Scientist: Which surface does this nanobody cover on its target, an NIL domain-containing protein from Actinomycetes?

The target sequence is: MVRCRPDGVFPERMAPTRYELTLRGPISHTLLDVIRTRFDHVSTPGADGTVLVVENVDQASVRALLTLLWDTGHDVLAFEETP

The starting nanobody is: EVQLVESGGGLVQPGRSLTLSCAASGFTISNYLLGWYRQAPGKQRELVAAIIKSEPFYADSVKGRFTISRDNAKNSIYLQMNSLRPEDTALYYCARSEGSSGYGPLDYWGQGTQVTVSS

A model of the two together, with the target as the first chain:
């Protein structure tokens, strides 16, 4: 008998994952320094600093990051969980 | 004219405390990311602490020993430094980041105040 558990209710909330955030303008260097005090896996791929990638974070931590970006006047144009 | 003026540095023995002050003029601090950076001889400048609204952020090397605070009525931020170590010896700068349209490093700096921790 194949045993299936429909535990899909929690997949994104139970596991750390990777998020990609696209900003209207480049992230400030000071804010990157601040983010790195709370997040261990942060990168800014590309040439102009408008994309912020965080890894090994849960959804609550990403909400805190978004709040930090908004409180410092950064506009988030896109937010995507990526594999 | 935007100015940031640090004060309170000095020579102290290990294990002692100092309070740094940063008086801001030419802008209202309440809506800016403000912080303390330090630069030791031969090292790159590093973030020590920052404050956004009422939420503080600390480098790992100072957590539990240093406290940043903000007094909006005095348009100032402070850094209380307890349990000082020789490794805390540096020039300490108060700094403000640019707002939502800004990027790159800090857009305004103070002159710095020297902290020397030595026997």

Colleague: It covers two helical stretches and their adjoining loops. The target's Leu31, Val34 and Leu68 form a hydrophobic patch with Thr30 and Thr72, bordered by the charged Asp33, Arg38 and Asp71. All structures and binding effects here are predicted; none are measured. Numbering runs sequentially along each chain, without an antibody scheme.

Scientist: Each step builds on the best design so far, the reference. What happens with arginine in place of Ile52 in the binder's CDR2 loop and histidine in place of Gly104 in CDR3?

Colleague: That is predicted to be damaging. Ile52 rests against the target's Leu68 and Thr72, while Gly104 grazes its Ile27 and Ser28. The variant has no reliable placement, so its contacts are unknown. A charge may suit that hydrophobic spot poorly, but either edit could be responsible.

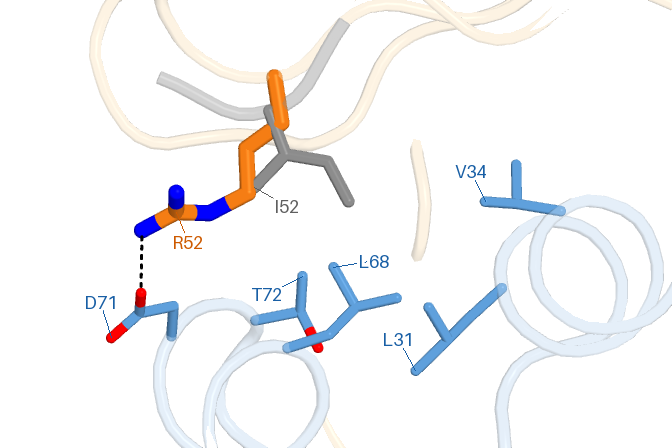
Arginine (orange) in place of Ile52 (gray), with target Leu31, Val34, Leu68, Asp71 and Thr72 in blue. Dashes in these pictures mark polar contacts in a single prediction; the text counts only contacts that most of the models share.

Scientist: What about glutamine in place of Phe57 in CDR2, with leucine in place of Gly104?

Colleague: The pair is predicted to be severely damaging. Phe57 lies against the target's Val34, Arg38 and Leu68, and no dependable arrangement emerges after the edits. A polar amide may replace that ring badly, and leucine could also crowd CDR3.

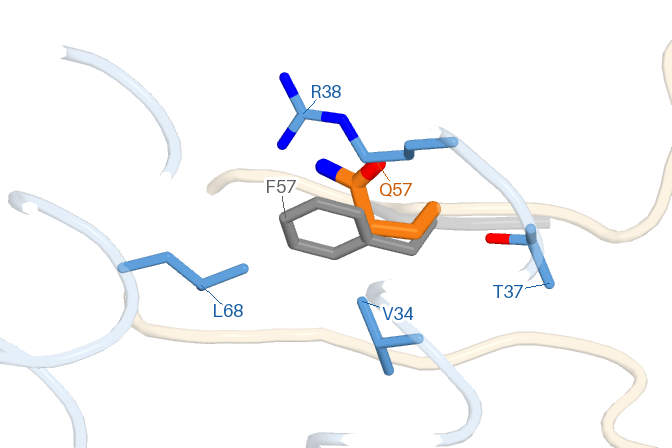
Glutamine in place of Phe57, with target Val34, Thr37, Arg38 and Leu68.

Scientist: And leucine in place of Phe57, with arginine in place of Tyr103 in CDR3?

Colleague: This too is predicted to be highly damaging, and the variant's position is uncertain. Leucine is hydrophobic but lacks the broad face Phe57 offers the patch. Tyr103 only brushes the target's Pro26, although a new positive charge there could contribute.

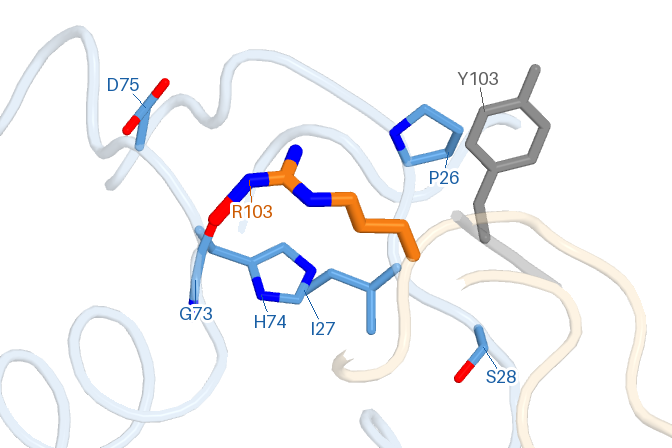
Arginine in place of Tyr103, with target Pro26 to Ser28 and Gly73 to Asp75.

Scientist: How does methionine in place of Leu34, in CDR1, fare?

Colleague: It is predicted to be tolerated, with essentially no change. Neither side chain keeps a steady contact with the target. Elsewhere, the binder's Asp107 gains a hydrogen bond to the backbone of target Thr30, without evident benefit. The starting design remains the reference.

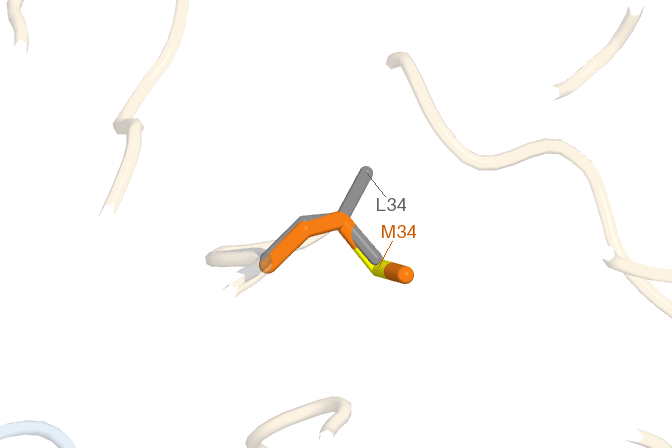
Methionine in place of Leu34, with no target residue near enough to draw.

Scientist: Suppose we put leucine in place of Ala50 in CDR2 and asparagine in place of Gly104.

Colleague: That step is predicted to be strongly damaging. Ala50 just reaches the target's Val34, and Gly104 skims its Ile27 and Ser28. Either small residue may occupy a space too tight for its replacement, but without a trustworthy model of the new complex, that is only an inference.

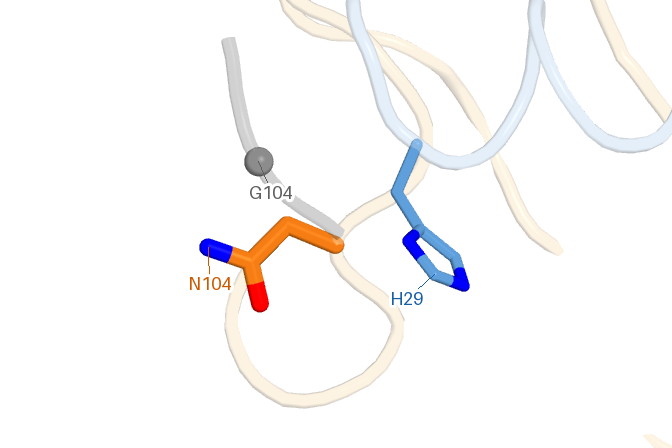
Asparagine in place of Gly104, with target His29, the variant overlaid on the earlier design's pose.

Scientist: What of phenylalanine in place of Tyr58 in CDR2, plus lysine in place of Ser97 in CDR3?

Colleague: Together they are predicted to be very damaging. Ser97 sits against the target's Thr30, while Tyr58 has only a glancing contact with its Thr37. The variant cannot be placed reliably. A long, charged lysine may not fit where serine does, though losing the tyrosine hydroxyl could matter too.

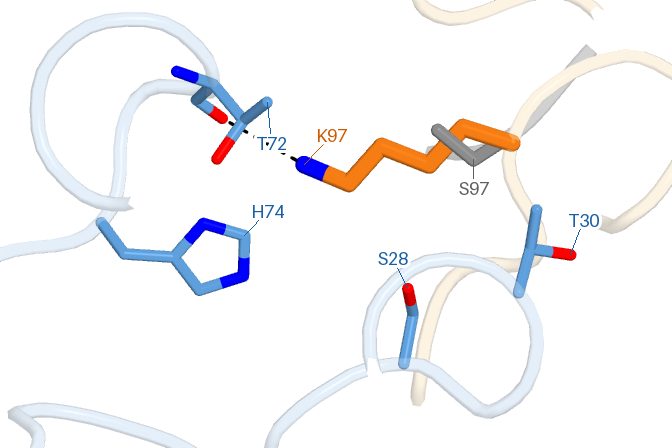
Lysine in place of Ser97, with target Ser28, Thr30, Thr72 and His74.

Scientist: And arginine in place of Tyr58, alone?

Colleague: It is predicted to be damaging. Arginine grazes the target's Thr37 just as tyrosine does, so the contacts don't explain the loss.

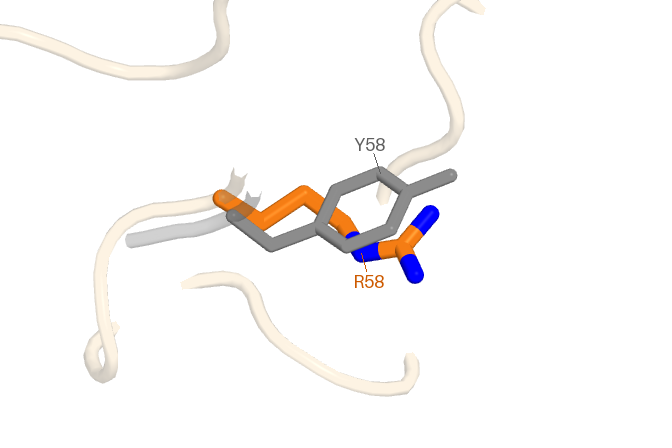
Arginine in place of Tyr58, with no target residue close enough to show.

Scientist: What does leucine in place of Lys53, in CDR2, do?

Colleague: This edit is predicted to be damaging. Lys53 lies against the target's Asp71 and forms a salt bridge with it. The variant's contacts are unresolved, but leucine cannot pair with a carboxylate, so the lost charge is a likely cause.

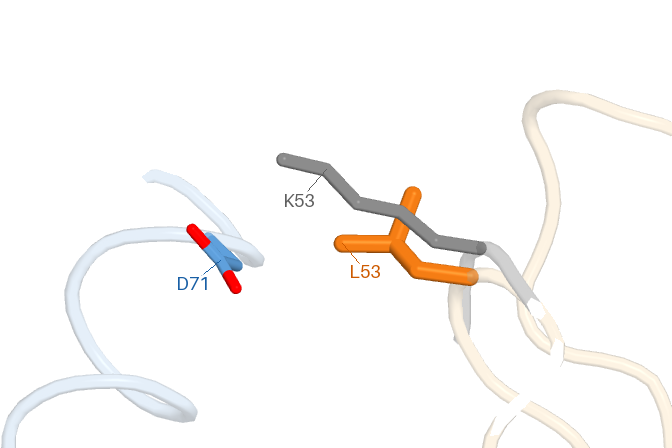
Leucine in place of Lys53, with target Asp71.

Scientist: How about methionine in place of Phe57, by itself?

Colleague: That alone is predicted to be severely damaging. No convincing arrangement replaces the ring's contacts with target Val34, Arg38 and Leu68. Together with the glutamine and leucine variants, this suggests that the site favors a flat aromatic face and that hydrophobicity is not enough.

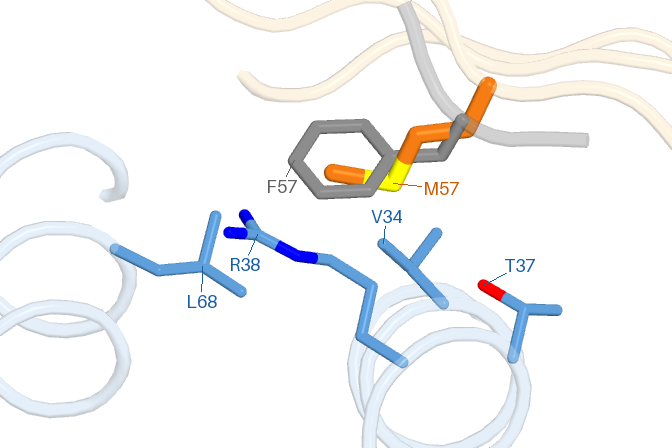
Methionine in place of Phe57, with target Val34, Thr37, Arg38 and Leu68.

Scientist: Still from the starting design, what about glycine in place of Ser100 and aspartate in place of Tyr103, both in CDR3?

Colleague: These are predicted to be advantageous, and both enter the reference. The binder shifts on the target. Where Ser100 brushes target Thr72, Gly100 lightly meets target Gly25, Pro26 and His74. Asp103 gives up tyrosine's faint contact with that proline and has no steady partner. The binder's Asp107 also gains hydrogen bonds to the backbone of target His29 and Thr30. A more flexible, less bulky loop may settle better, but neither edit can take the credit alone.

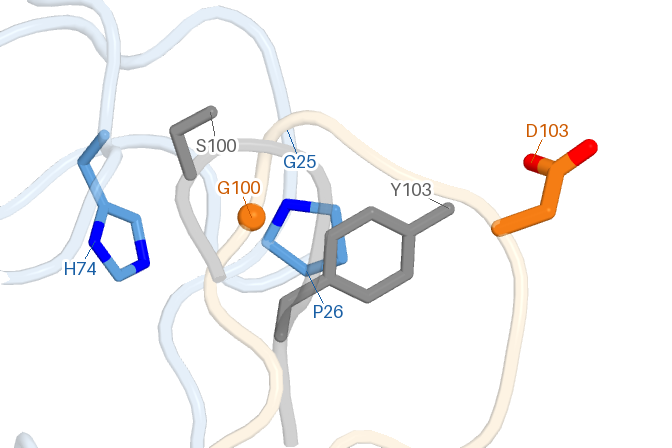
Glycine in place of Ser100 and aspartate in place of Tyr103, with target Gly25, Pro26 and His74, the old binder overlaid on the new pose.

Scientist: From there, what follows from histidine in place of Tyr58 and glutamine in place of Asp107 in CDR3?

Colleague: The combination is predicted to be highly damaging. Gln107 keeps a hydrogen bond to target Thr30 but loses aspartate's bonds to the backbone of His29 and Thr30. His58 loses the light touch on target Thr37. The binder's Tyr37 and Ser97 gain hydrogen bonds to target Thr30, but its Leu33 leaves target Val34, and its Pro56 backbone no longer bonds to target Arg38. A carboxylate suits exposed backbone NH groups at the start of a helix, which may explain part of this, though the arginine variant shows that position 58 is sensitive too.

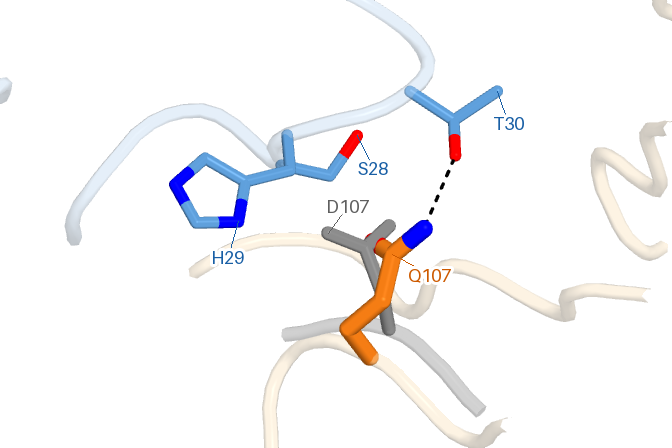
Glutamine in place of Asp107, with target Ser28, His29 and Thr30.

Scientist: And leucine in place of Ile52, with aspartate in place of Ser101 in CDR3?

Colleague: This step is predicted to be advantageous, so both edits carry forward. Ile52 by now rests against the target's Asp71 and Thr72, and leucine keeps those partners. Ser101 has no steady contact, whereas Asp101 just reaches target Gly73. Leucine's different branching may fit better, but such small contact changes don't reveal which edit helps.

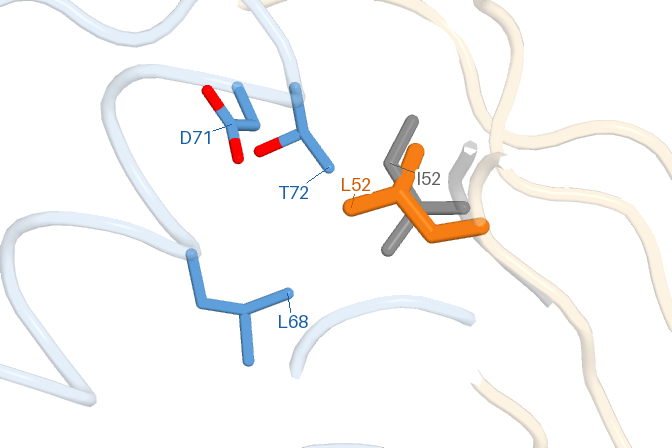
Leucine in place of Ile52, with target Leu68, Asp71 and Thr72.

Scientist: What about arginine in place of Leu52 and histidine in place of Gly100?

Colleague: They are predicted to be strongly damaging. Arg52 lies against target Asp71 and hydrogen-bonds to its backbone, but loses leucine's contact with target Thr72. The binder's Lys53 also loses its salt bridge to that aspartate. Gly100 skims the target's Arg24, Gly25, Gly73 and His74, of which histidine brushes only Gly73. Arginine may disturb both the nonpolar packing and the neighboring lysine, while histidine may hinder the loop's approach.

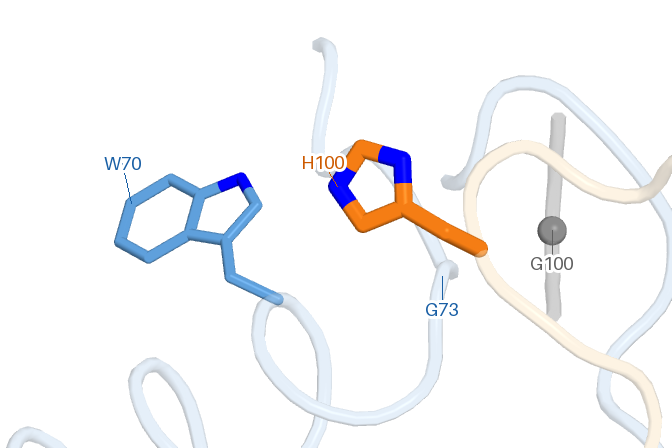
Histidine in place of Gly100, with target Trp70 and Gly73, the old binder overlaid on the new pose.

Scientist: In CDR3, how do serine in place of Gly104 and alanine in place of Pro105 fare?

Colleague: The pair is predicted to be tolerated, about level with the reference, which stays unchanged. Ser104 grazes target Pro26 as glycine does. Ala105 keeps proline's contact with that residue and adds target Ser28, while the binder's Asp107 loses its bond to the backbone of target His29. The gain and loss may cancel.

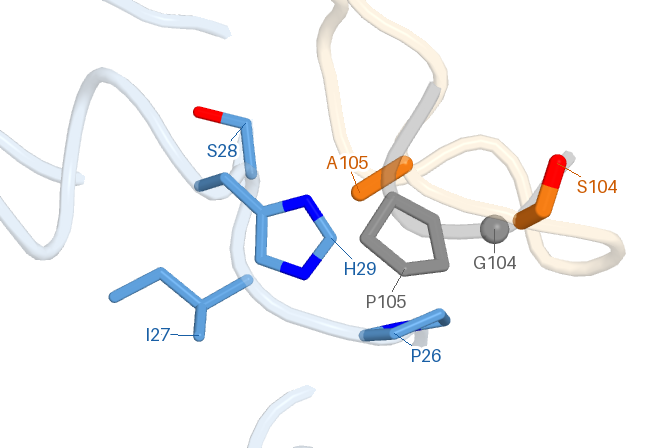
Serine in place of Gly104 and alanine in place of Pro105, with target Pro26, Ile27, Ser28 and His29.

Scientist: And serine in place of Gly99, in the same loop?

Colleague: That is predicted to be advantageous, and it joins the reference. Gly99 only skims the target's Thr72, Gly73 and His74, whereas serine nestles against Gly73 and His74. The binder's Gly100 also gains a backbone-to-backbone hydrogen bond with target Pro26. This edit stands alone, so the gain belongs to it. Its small side chain plausibly fills a gap and steadies CDR3 between the target's loops.

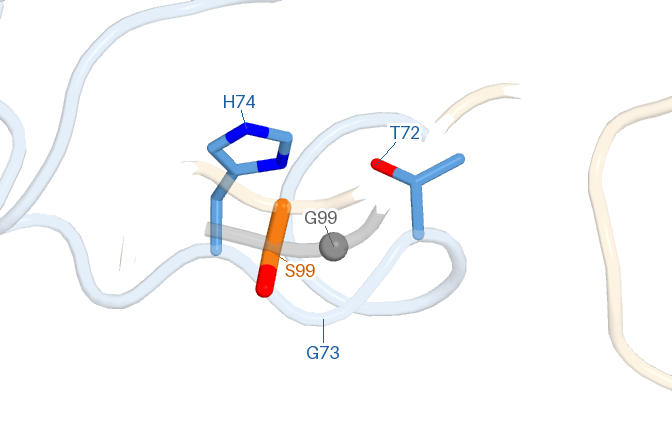
Serine in place of Gly99, with target Thr72, Gly73 and His74.

Scientist: What happens with valine in place of Asn31, in CDR1?

Colleague: It is predicted to be tolerated, making no real difference, and is not kept. Both side chains only graze target Asp71, which suggests a peripheral position. The binder's Asp107 gains packing against target His29, with no apparent advantage.

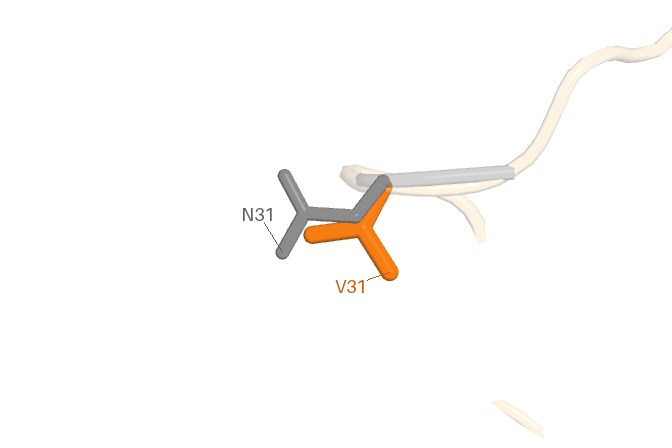
Valine in place of Asn31, with no target residue near enough to draw.

Scientist: Which design comes out best overall?

Colleague: The one carrying Leu52, Ser99, Gly100, Asp101 and Asp103. Together these edits are predicted to be strongly advantageous over the start, although confidence in the modelled interface is moderate.

Its sequence is: EVQLVESGGGLVQPGRSLTLSCAASGFTISNYLLGWYRQAPGKQRELVAAILKSEPFYADSVKGRFTISRDNAKNSIYLQMNSLRPEDTALYYCARSESGDGDGPLDYWGQGTQVTVSS

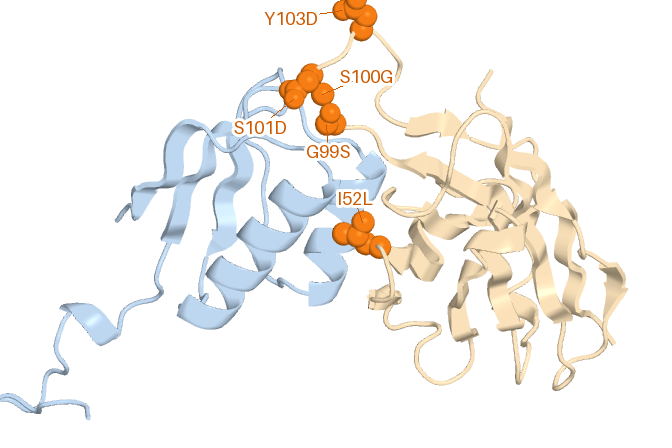
The whole final complex, with the target pale blue, the binder pale orange and side chains that differ from the start as orange spheres.

Scientist: So what does this target want from a binder?

Colleague: The predictions favor a hydrophobic center with matched polar partners around it. The binder's aromatic Phe57 covers target Val34 and Arg38, and its aliphatic Leu52 meets target Thr72. Its Leu33, Tyr37 and Leu47 cover the target's Thr30 to Val34 stretch, with the tyrosine hydrogen-bonding to Asp33, though no edit tests them. At the rim, the binder's positive Lys53 pairs with target Asp71, while its untested Glu55 and Pro56 backbone hold target Arg38.

In CDR3, they favor small residues close to the target's loops: Ser97 by target Ser28 and Thr30, Ser99 against target Gly73 and His74, and Gly100 bonded to target Pro26. The binder's Leu106 covers target Pro26 and Ser28, and its Asp107 bonds to the backbone of target His29 and Thr30. Its Asp101 ends up near the like-charged target Asp75, so acidity there is not a demonstrated benefit.

The predictions argue against losing the binder's Phe57 ring or Lys53 charge, and against arginine at 58. Less certainly, because the edits come in pairs, they disfavor arginine at 52, glutamine at 107, and bulky side chains at 50, 97, 100 and 104.